# Reshaping a nanobody against a ferredoxin domain protein

## The starting design

The starting design was a 119-residue nanobody that rested all three CDR loops on its target, a (2Fe-2S) ferredoxin domain-containing protein from Paenibacillus pinisoli. A structure prediction model produced every structure and binding outcome you will meet here, and none was measured.

The target: MMDSLEKHVFICDGICCVKKGDAHEVIAAFREELKATGMAAKIKVSEVRCMSRCADAGSMVVYPEGVWYQGVSTDDVREIVQQHFIEDRPVQERVAYSLSEEGKFVRSPLFPSDETIV

The starting nanobody: QVQLVESGGGLVQAGGSLRLSCAASGIIDSIDQMGWYRQAPGKERELVAGIIISSGTPYYADSVKGRFTISRDNAKNTVYLQMNSLKPEDTAVYYCAAMEYRRRLKDYWGQGTQVTVSS

Predicted structure:
Amino acid sequence: MMDSLEKHVFICDGICCVKKGDAHEVIAAFREELKATGMAAKIKVSEVRCMSRCADAGSMVVYPEGVWYQGVSTDDVREIVQQHFIEDRPVQERVAYSLSEEGKFVRSPLFPSDETIV
Amino acid sequence: QVQLVESGGGLVQAGGSLRLSCAASGIIDSIDQMGWYRQAPGKERELVAGIIISSGTPYYADSVKGRFTISRDNAKNTVYLQMNSLKPEDTAVYYCAAMEYRRRLKDYWGQGTQVTVSS
Repeated sequence: MMDSLEKHVFICDGICCVKKGDAHEVIAAFREELKATGMAAKIKVSEVRCMSRCADAGSMVVYPEGVWYQGVSTDDVREIVQQHFIEDRPVQERVAYSLSEEGKFVRSPLFPSDETIV
Repeated sequence: QVQLVESGGGLVQAGGSLRLSCAASGIIDSIDQMGWYRQAPGKERELVAGIIISSGTPYYADSVKGRFTISRDNAKNTVYLQMNSLKPEDTAVYYCAAMEYRRRLKDYWGQGTQVTVSS
């Protein structure tokens, strides 16, 4: 039910995310972890083909806060669910962009290079 | 609300060392990263170093790697910047920053401390 959702997560399953990461395995791991932690009614997971961030392959976007993850693998799933989805503390080691209070996307200082979206 | 109190700036000769401190107070349990930025006259503010609070993972600008070390004191909510092998190019106002990445990126800044490296 949409009225119980706290977050909507968009996970790339496009060619770059499959080739550079295990996108299908990552998606399956998120769904299983959400079920195991009782978060499945609160967190919607949608698979999307391409979000035009191939330089940040392993891409995942969390709505409504506007956090864009990069390089997400199955090893990250439990940490993201526990730390971000349950405790509301994004996993900074994987964050590529955050949305500021001024409505701007701000590149993580851990990944200072950005490539132009083609 | 978060307040940042900086200390440790000053004048030092090239090749010398200096240690900056930044103490965080207020509602600090939501802070995800702390770090240091600097701004020289006529230049844009730039990252120097930062640390992820939950993991203790540090990160550095390329220009300071190997010379500067960021650390934190878990008991005092304080981060330190140990600056070694200082160069005149390191002369700037150094700002402590704290960042909260929860619902929206919110940043907090100290007032800045002058670091001057003479040749």

Residues are numbered sequentially along each chain, without an antibody numbering scheme. Let's begin at the target's Q92, which was surrounded by the binder's D32 and Q33 from CDR1, I52 from CDR2 and Y101 from CDR3. To one side, binder L47 and Y59 lay against target P109. Further along CDR3, L105 formed backbone hydrogen bonds with target L99 and E101, and K106 made a salt bridge to that same glutamate.

## Design 1: R102K

The binder's R102, in CDR3, lay against target D88 and R89, close to the latter's positive charge. With lysine in its place, predicted affinity was essentially unchanged.

K102 held no lasting contact, which suggests that the arginine's contacts had been worth little overall. The starting design remained the running best.

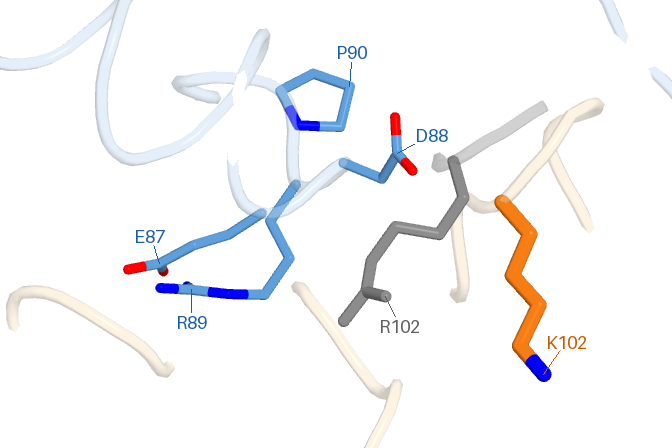
R102K near target D88 and R89, with the old side chain in gray, the new one in orange and target residues in blue. Only one of the repeated predictions is pictured each time, with dashes for its possible hydrogen bonds; only those that persist from model to model count as bonds in the text.

## Design 2: Y101R

Next door, binder Y101 rested on target P90, Q92 and S98. Swapping it for arginine was predicted to weaken binding sharply.

The nanobody no longer had a reliable placement. A flat ring can cover a proline and a glutamine in a way that a flexible, charged chain probably could not. The swap was dropped.

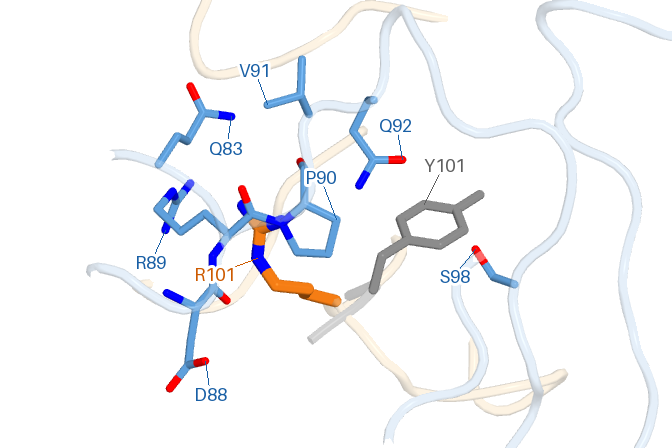
Y101R laid onto the earlier pose, near target P90, Q92 and S98.

## Design 3: Y59F, R103D and R104Y

In CDR2, Y59 covered target P109 and L110. In CDR3, R103 sat near the like-charged target K7, while R104 hydrogen-bonded to the backbone of target P64 and lay along L99, S100 and E101. After all three swaps, predicted affinity was far lower.

No convincing complex emerged, and the set was discarded. Losing R104's reach was a plausible cause, but so were the missing hydroxyl at 59 and the charge reversal at 103.

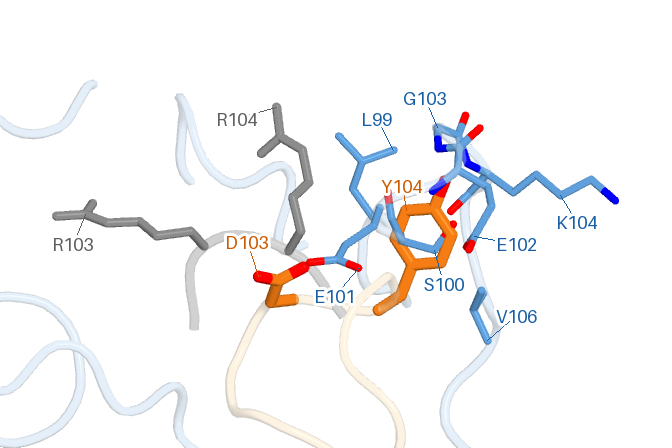
R104Y and R103D laid onto the earlier pose, near target L99, S100 and E101.

## Design 4: D29E and Y101N

D29, in CDR1, had no regular partner, whereas Y101 covered the target's P90 patch. This pair of swaps was predicted to weaken binding greatly.

The pose became uncertain, and neither swap was kept. Given design 2, I would suspect the lost ring, although D29E was not tested alone.

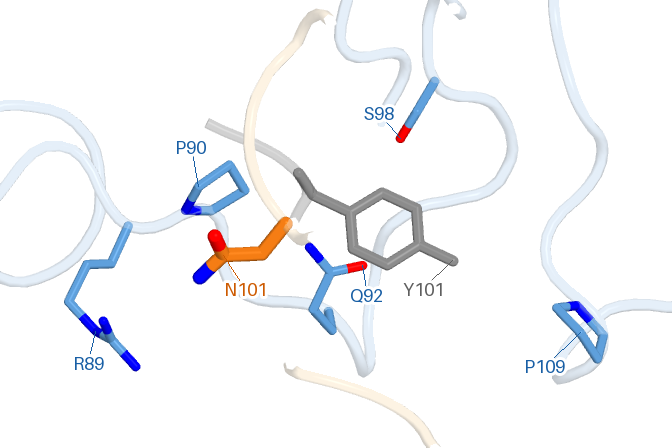
Y101N near target P90, Q92 and S98.

## Design 5: I52G

The binder's I52 sat against target Q92, E93 and L110. When glycine replaced it, predicted affinity was much lower.

The model could not settle on a pose. Removing the side chain likely left a hollow between those residues and loosened CDR2. Isoleucine stayed.

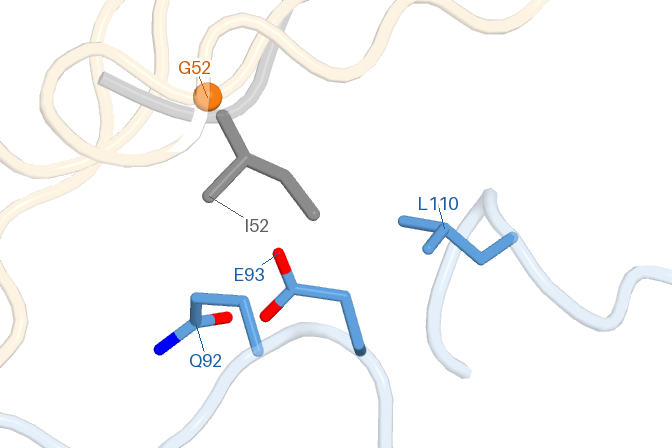
I52G laid onto the earlier pose, near target Q92, E93 and L110.

## Design 6: D107Y

D107, late in the binder's CDR3, made no persistent contact with the target. Tyrosine here was predicted to strengthen binding, and this design became the running best.

Y107 only grazed target P109, but binder Y101 now reached target V95, and R104 reached target E65. So small a direct contact hardly explains the gain; perhaps the ring helped seat the whole loop.

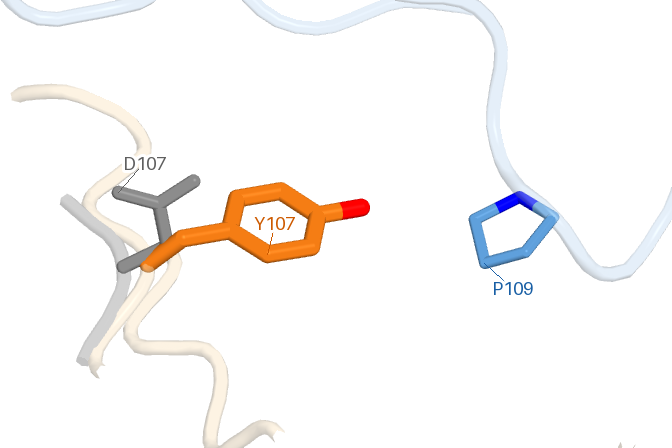
D107Y near target P109.

## Design 7: Y59N and L105V

Y59 lay on target P109 and L110. L105 nestled against target S98, S100 and V106, alongside its backbone hydrogen bonds. Shortening both side chains left predicted affinity far lower.

No dependable pose remained, so both swaps were set aside. Either could have spoiled the fit, since asparagine gives up the ring and valine branches closer to the backbone than leucine does.

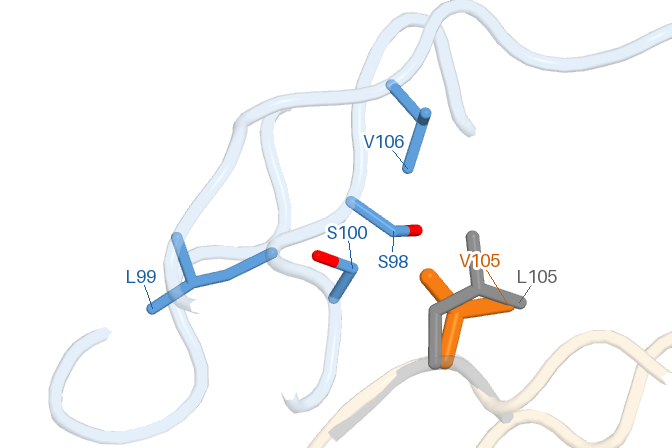
L105V near target S98, S100 and V106.

## Design 8: S54R and R103K

S54, in CDR2, had no stable contact, and R103 still sat near target K7. Predicted affinity was higher with these swaps, and both entered the running best.

R54 lay against target Q83 and hydrogen-bonded to it, while K103 just brushed target E65. The longer reach at 54 may have helped, as may the end of the close approach to K7.

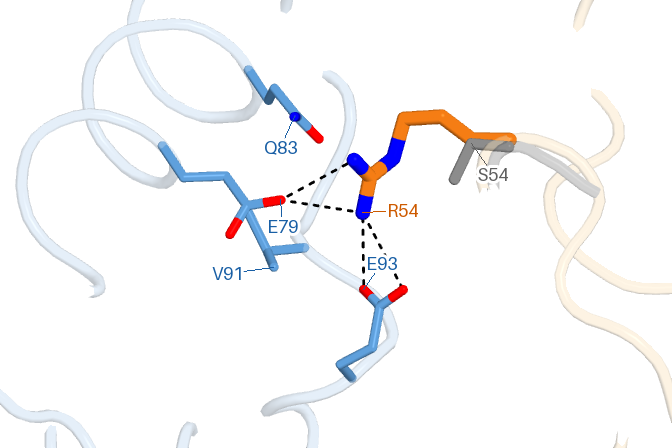
S54R near target E79, Q83 and E93.

## Design 9: T57N and R102V

T57, in CDR2, lightly touched target E93, and R102 pressed against the like-charged target R89. Together the swaps were predicted to strengthen binding, giving a new running best.

N57 hydrogen-bonded to E93, and V102 skimmed D88 and R89. Target R89 also gained a backbone hydrogen bond from binder I31 and a salt bridge with binder D32, although Y101 lost V95. Removing the positive charge may have freed R89 to engage CDR1, but the new bond at 57 could matter as much.

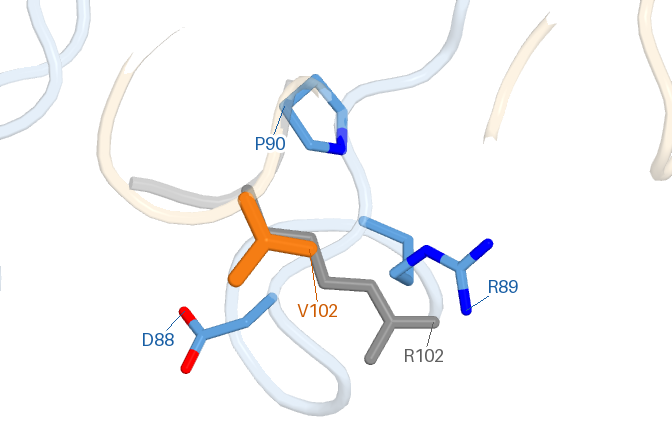
R102V near target D88, R89 and P90.

## Design 10: S55D, Y101E and V102F

Binder S55 hydrogen-bonded to target E93, Y101 covered P90, Q92 and S98, and V102 brushed D88 and R89. For this combination, predicted affinity was far lower.

It had no trustworthy pose and was left behind. Possible causes included an acid facing E93, another loss of the ring at 101, and crowding at 102.

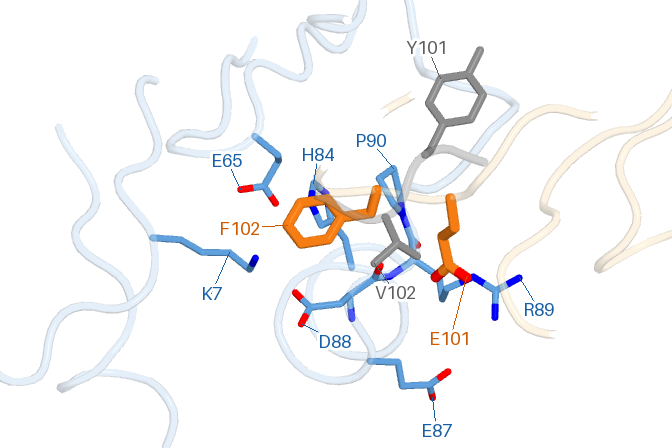
V102F and Y101E laid onto the earlier pose, near target D88, R89 and P90.

## Design 11: E100I

The binder's E100, in CDR3, had no consistent contact with the target. Isoleucine left predicted affinity about where it was.

I100 found no partner either, so this position probably contributed little directly. The running best kept its glutamate.

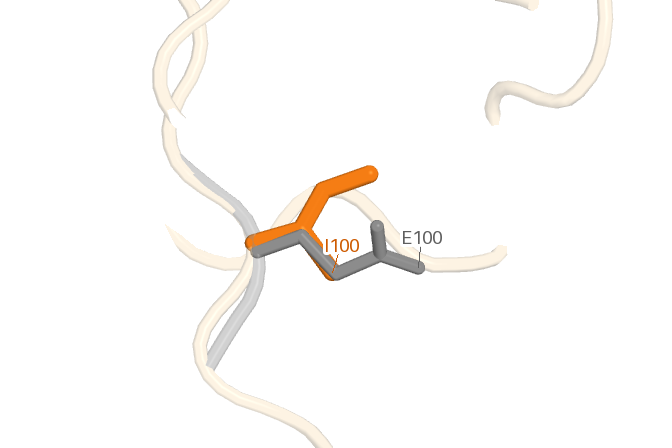
E100I, with no target residue close enough to be drawn.

## Design 12: D29S, R54I and K103P

By now, binder D29 had a backbone hydrogen bond to target R89. R54 engaged target Q83 and formed a salt bridge with E87, and K103 grazed E65. These three swaps were predicted to strengthen binding, and all passed into the running best.

S29 kept the backbone bond, I54 lay against Q83 and R89, and P103 still grazed E65. Binder V102 settled onto target D88 and P90, while R104 lost a hydrogen bond to the E65 backbone. Snugger nonpolar contact or a proline-stiffened loop may have outweighed the lost polar bonds, though no swap can be credited alone.

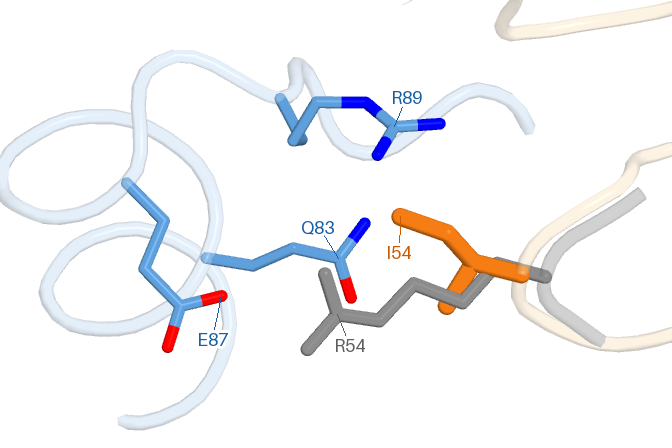
R54I near target Q83, E87 and R89.

## Design 13: S30Q, I52Y and K106H

S30, in CDR1, lightly touched target R89. I52 sat among target Q92, E93 and L110, and K106 lay against target E101. With all three replaced, predicted affinity was much lower.

The placement was unreliable, and the swaps were dropped. Tyrosine may have been too bulky where glycine had been too small, but the other swaps could also be responsible.

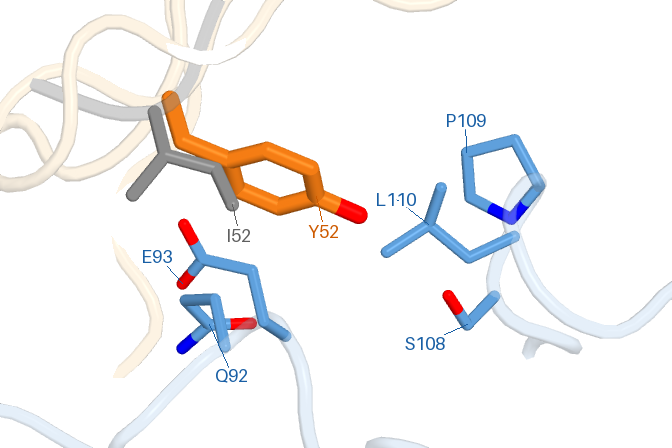
I52Y near target Q92, E93 and L110.

## Design 14: Y59Q

Here only Y59, the binder's ring over target P109 and L110, was changed. Glutamine was predicted to weaken binding severely.

A pose survived, with Q59 against target L110 and F111 but off P109, and binder Y101 back in touch with V95. Aromatic rings stack well on proline, and the new contacts apparently could not make up for that loss. Tyrosine was retained.

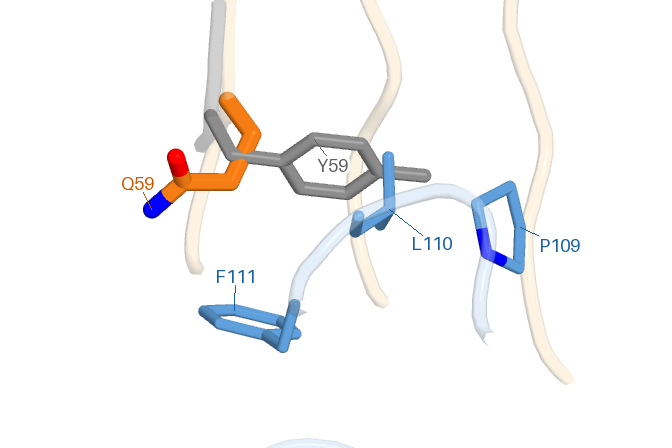
Y59Q near target P109, L110 and F111.

## Design 15: Y59L, P103N and L105W

Y59 covered target P109 and L110, P103 brushed E65, and L105 fitted against S98, S100 and V106. Predicted affinity for the triple swap was far lower.

The model found no firm placement, and nothing was carried forward. Tryptophan might have crowded the backbone pairing at 105, though the design also lost a ring and a rigid proline.

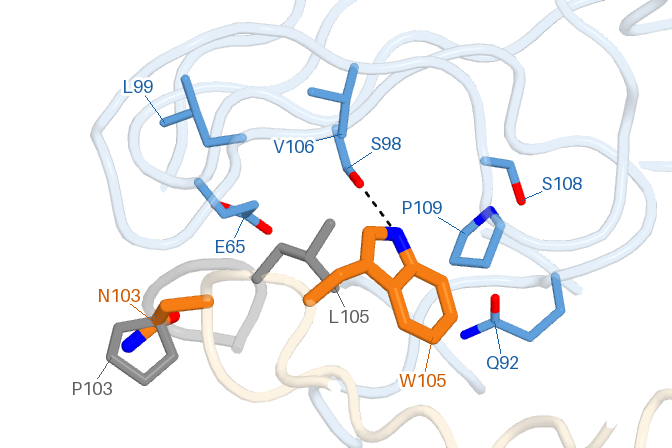
L105W and P103N near target E65, S98, L99 and V106.

## Design 16: Q33V and Y59L

Binder Q33 lay against target Q92 and hydrogen-bonded to it, while Y59 covered P109 and L110. The two swaps were predicted to weaken binding, and the running best stood.

V33 still touched Q92 but could not hydrogen-bond through its side chain, and L59 kept only L110. Either loss could explain the decline. Because Y59L was compatible with a pose here, the swaps at 103 and 105 probably contributed to the larger drop in design 15.

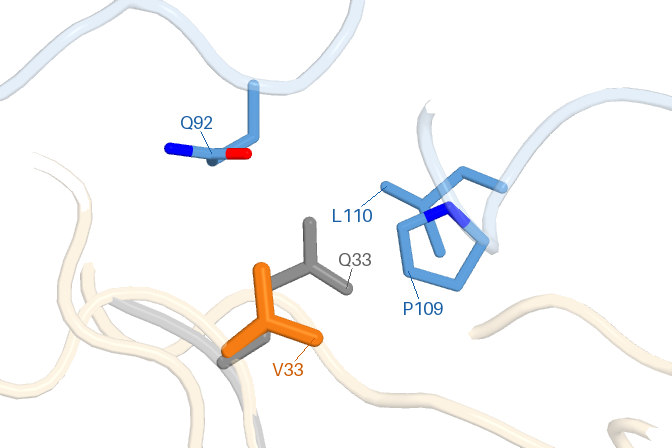
Q33V near target Q92, P109 and L110.

## Design 17: I54Y and L105N

I54 rested on target Q83 and R89, and L105 on target S98, S100 and V106. Once both were swapped, predicted affinity was far lower.

No credible pose was found, and neither swap was kept. Asparagine is probably a poor substitute for leucine against V106, although a bulky ring at 54 could also have interfered.

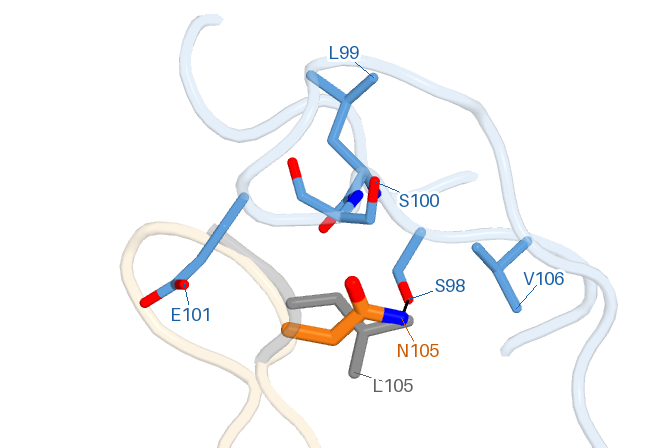
L105N near target S98, S100 and V106.

## The overall best design

Design 12 finished as the overall best, with a confidently modelled interface and far higher predicted affinity than the start. It carried D29S, S54I, T57N, R102V, R103P and D107Y.

Its sequence: QVQLVESGGGLVQAGGSLRLSCAASGIISSIDQMGWYRQAPGKERELVAGIIIISGNPYYADSVKGRFTISRDNAKNTVYLQMNSLKPEDTAVYYCAAMEYVPRLKYYWGQGTQVTVSS

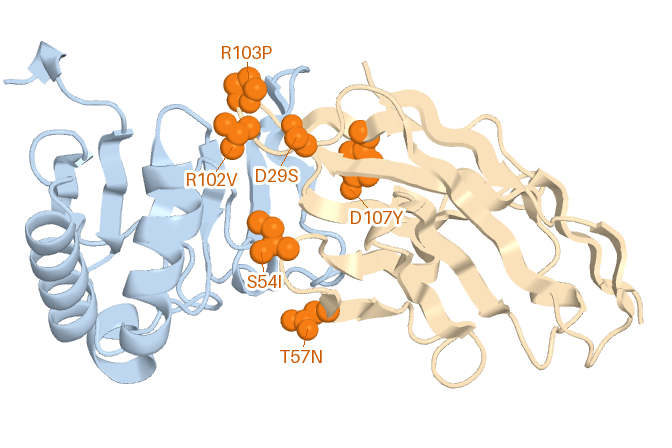
The final complex, with the target in pale blue, the binder in pale orange and side chains that differ from the start as orange spheres.

## What this target wants from a binder

The predictions favored tyrosine at binder 101 over target P90 and Q92, tyrosine at 59 over P109 and L110, and a medium-sized hydrophobic residue at 52 between them. Single swaps supported each of these, as well as tyrosine at 107. They also favored leucine at 105, with its backbone paired to target L99 and E101, and arginine at 104, although those positions were only changed in combinations.

Around that core, the favored design offered hydrogen-bonding side chains at 33 for target Q92 and at 55 and 57 for E93. Target R89 was met by the CDR1 backbone and an acid at 32, with compact nonpolar residues nearby at 54 and 102, and proline at 103.

The predictions argued most clearly against replacing the rings at 59 and 101 with flexible polar side chains, or emptying position 52. More tentatively, they disfavored resizing 105, putting an acid opposite target E93, or keeping a positive charge at 102 beside target R89.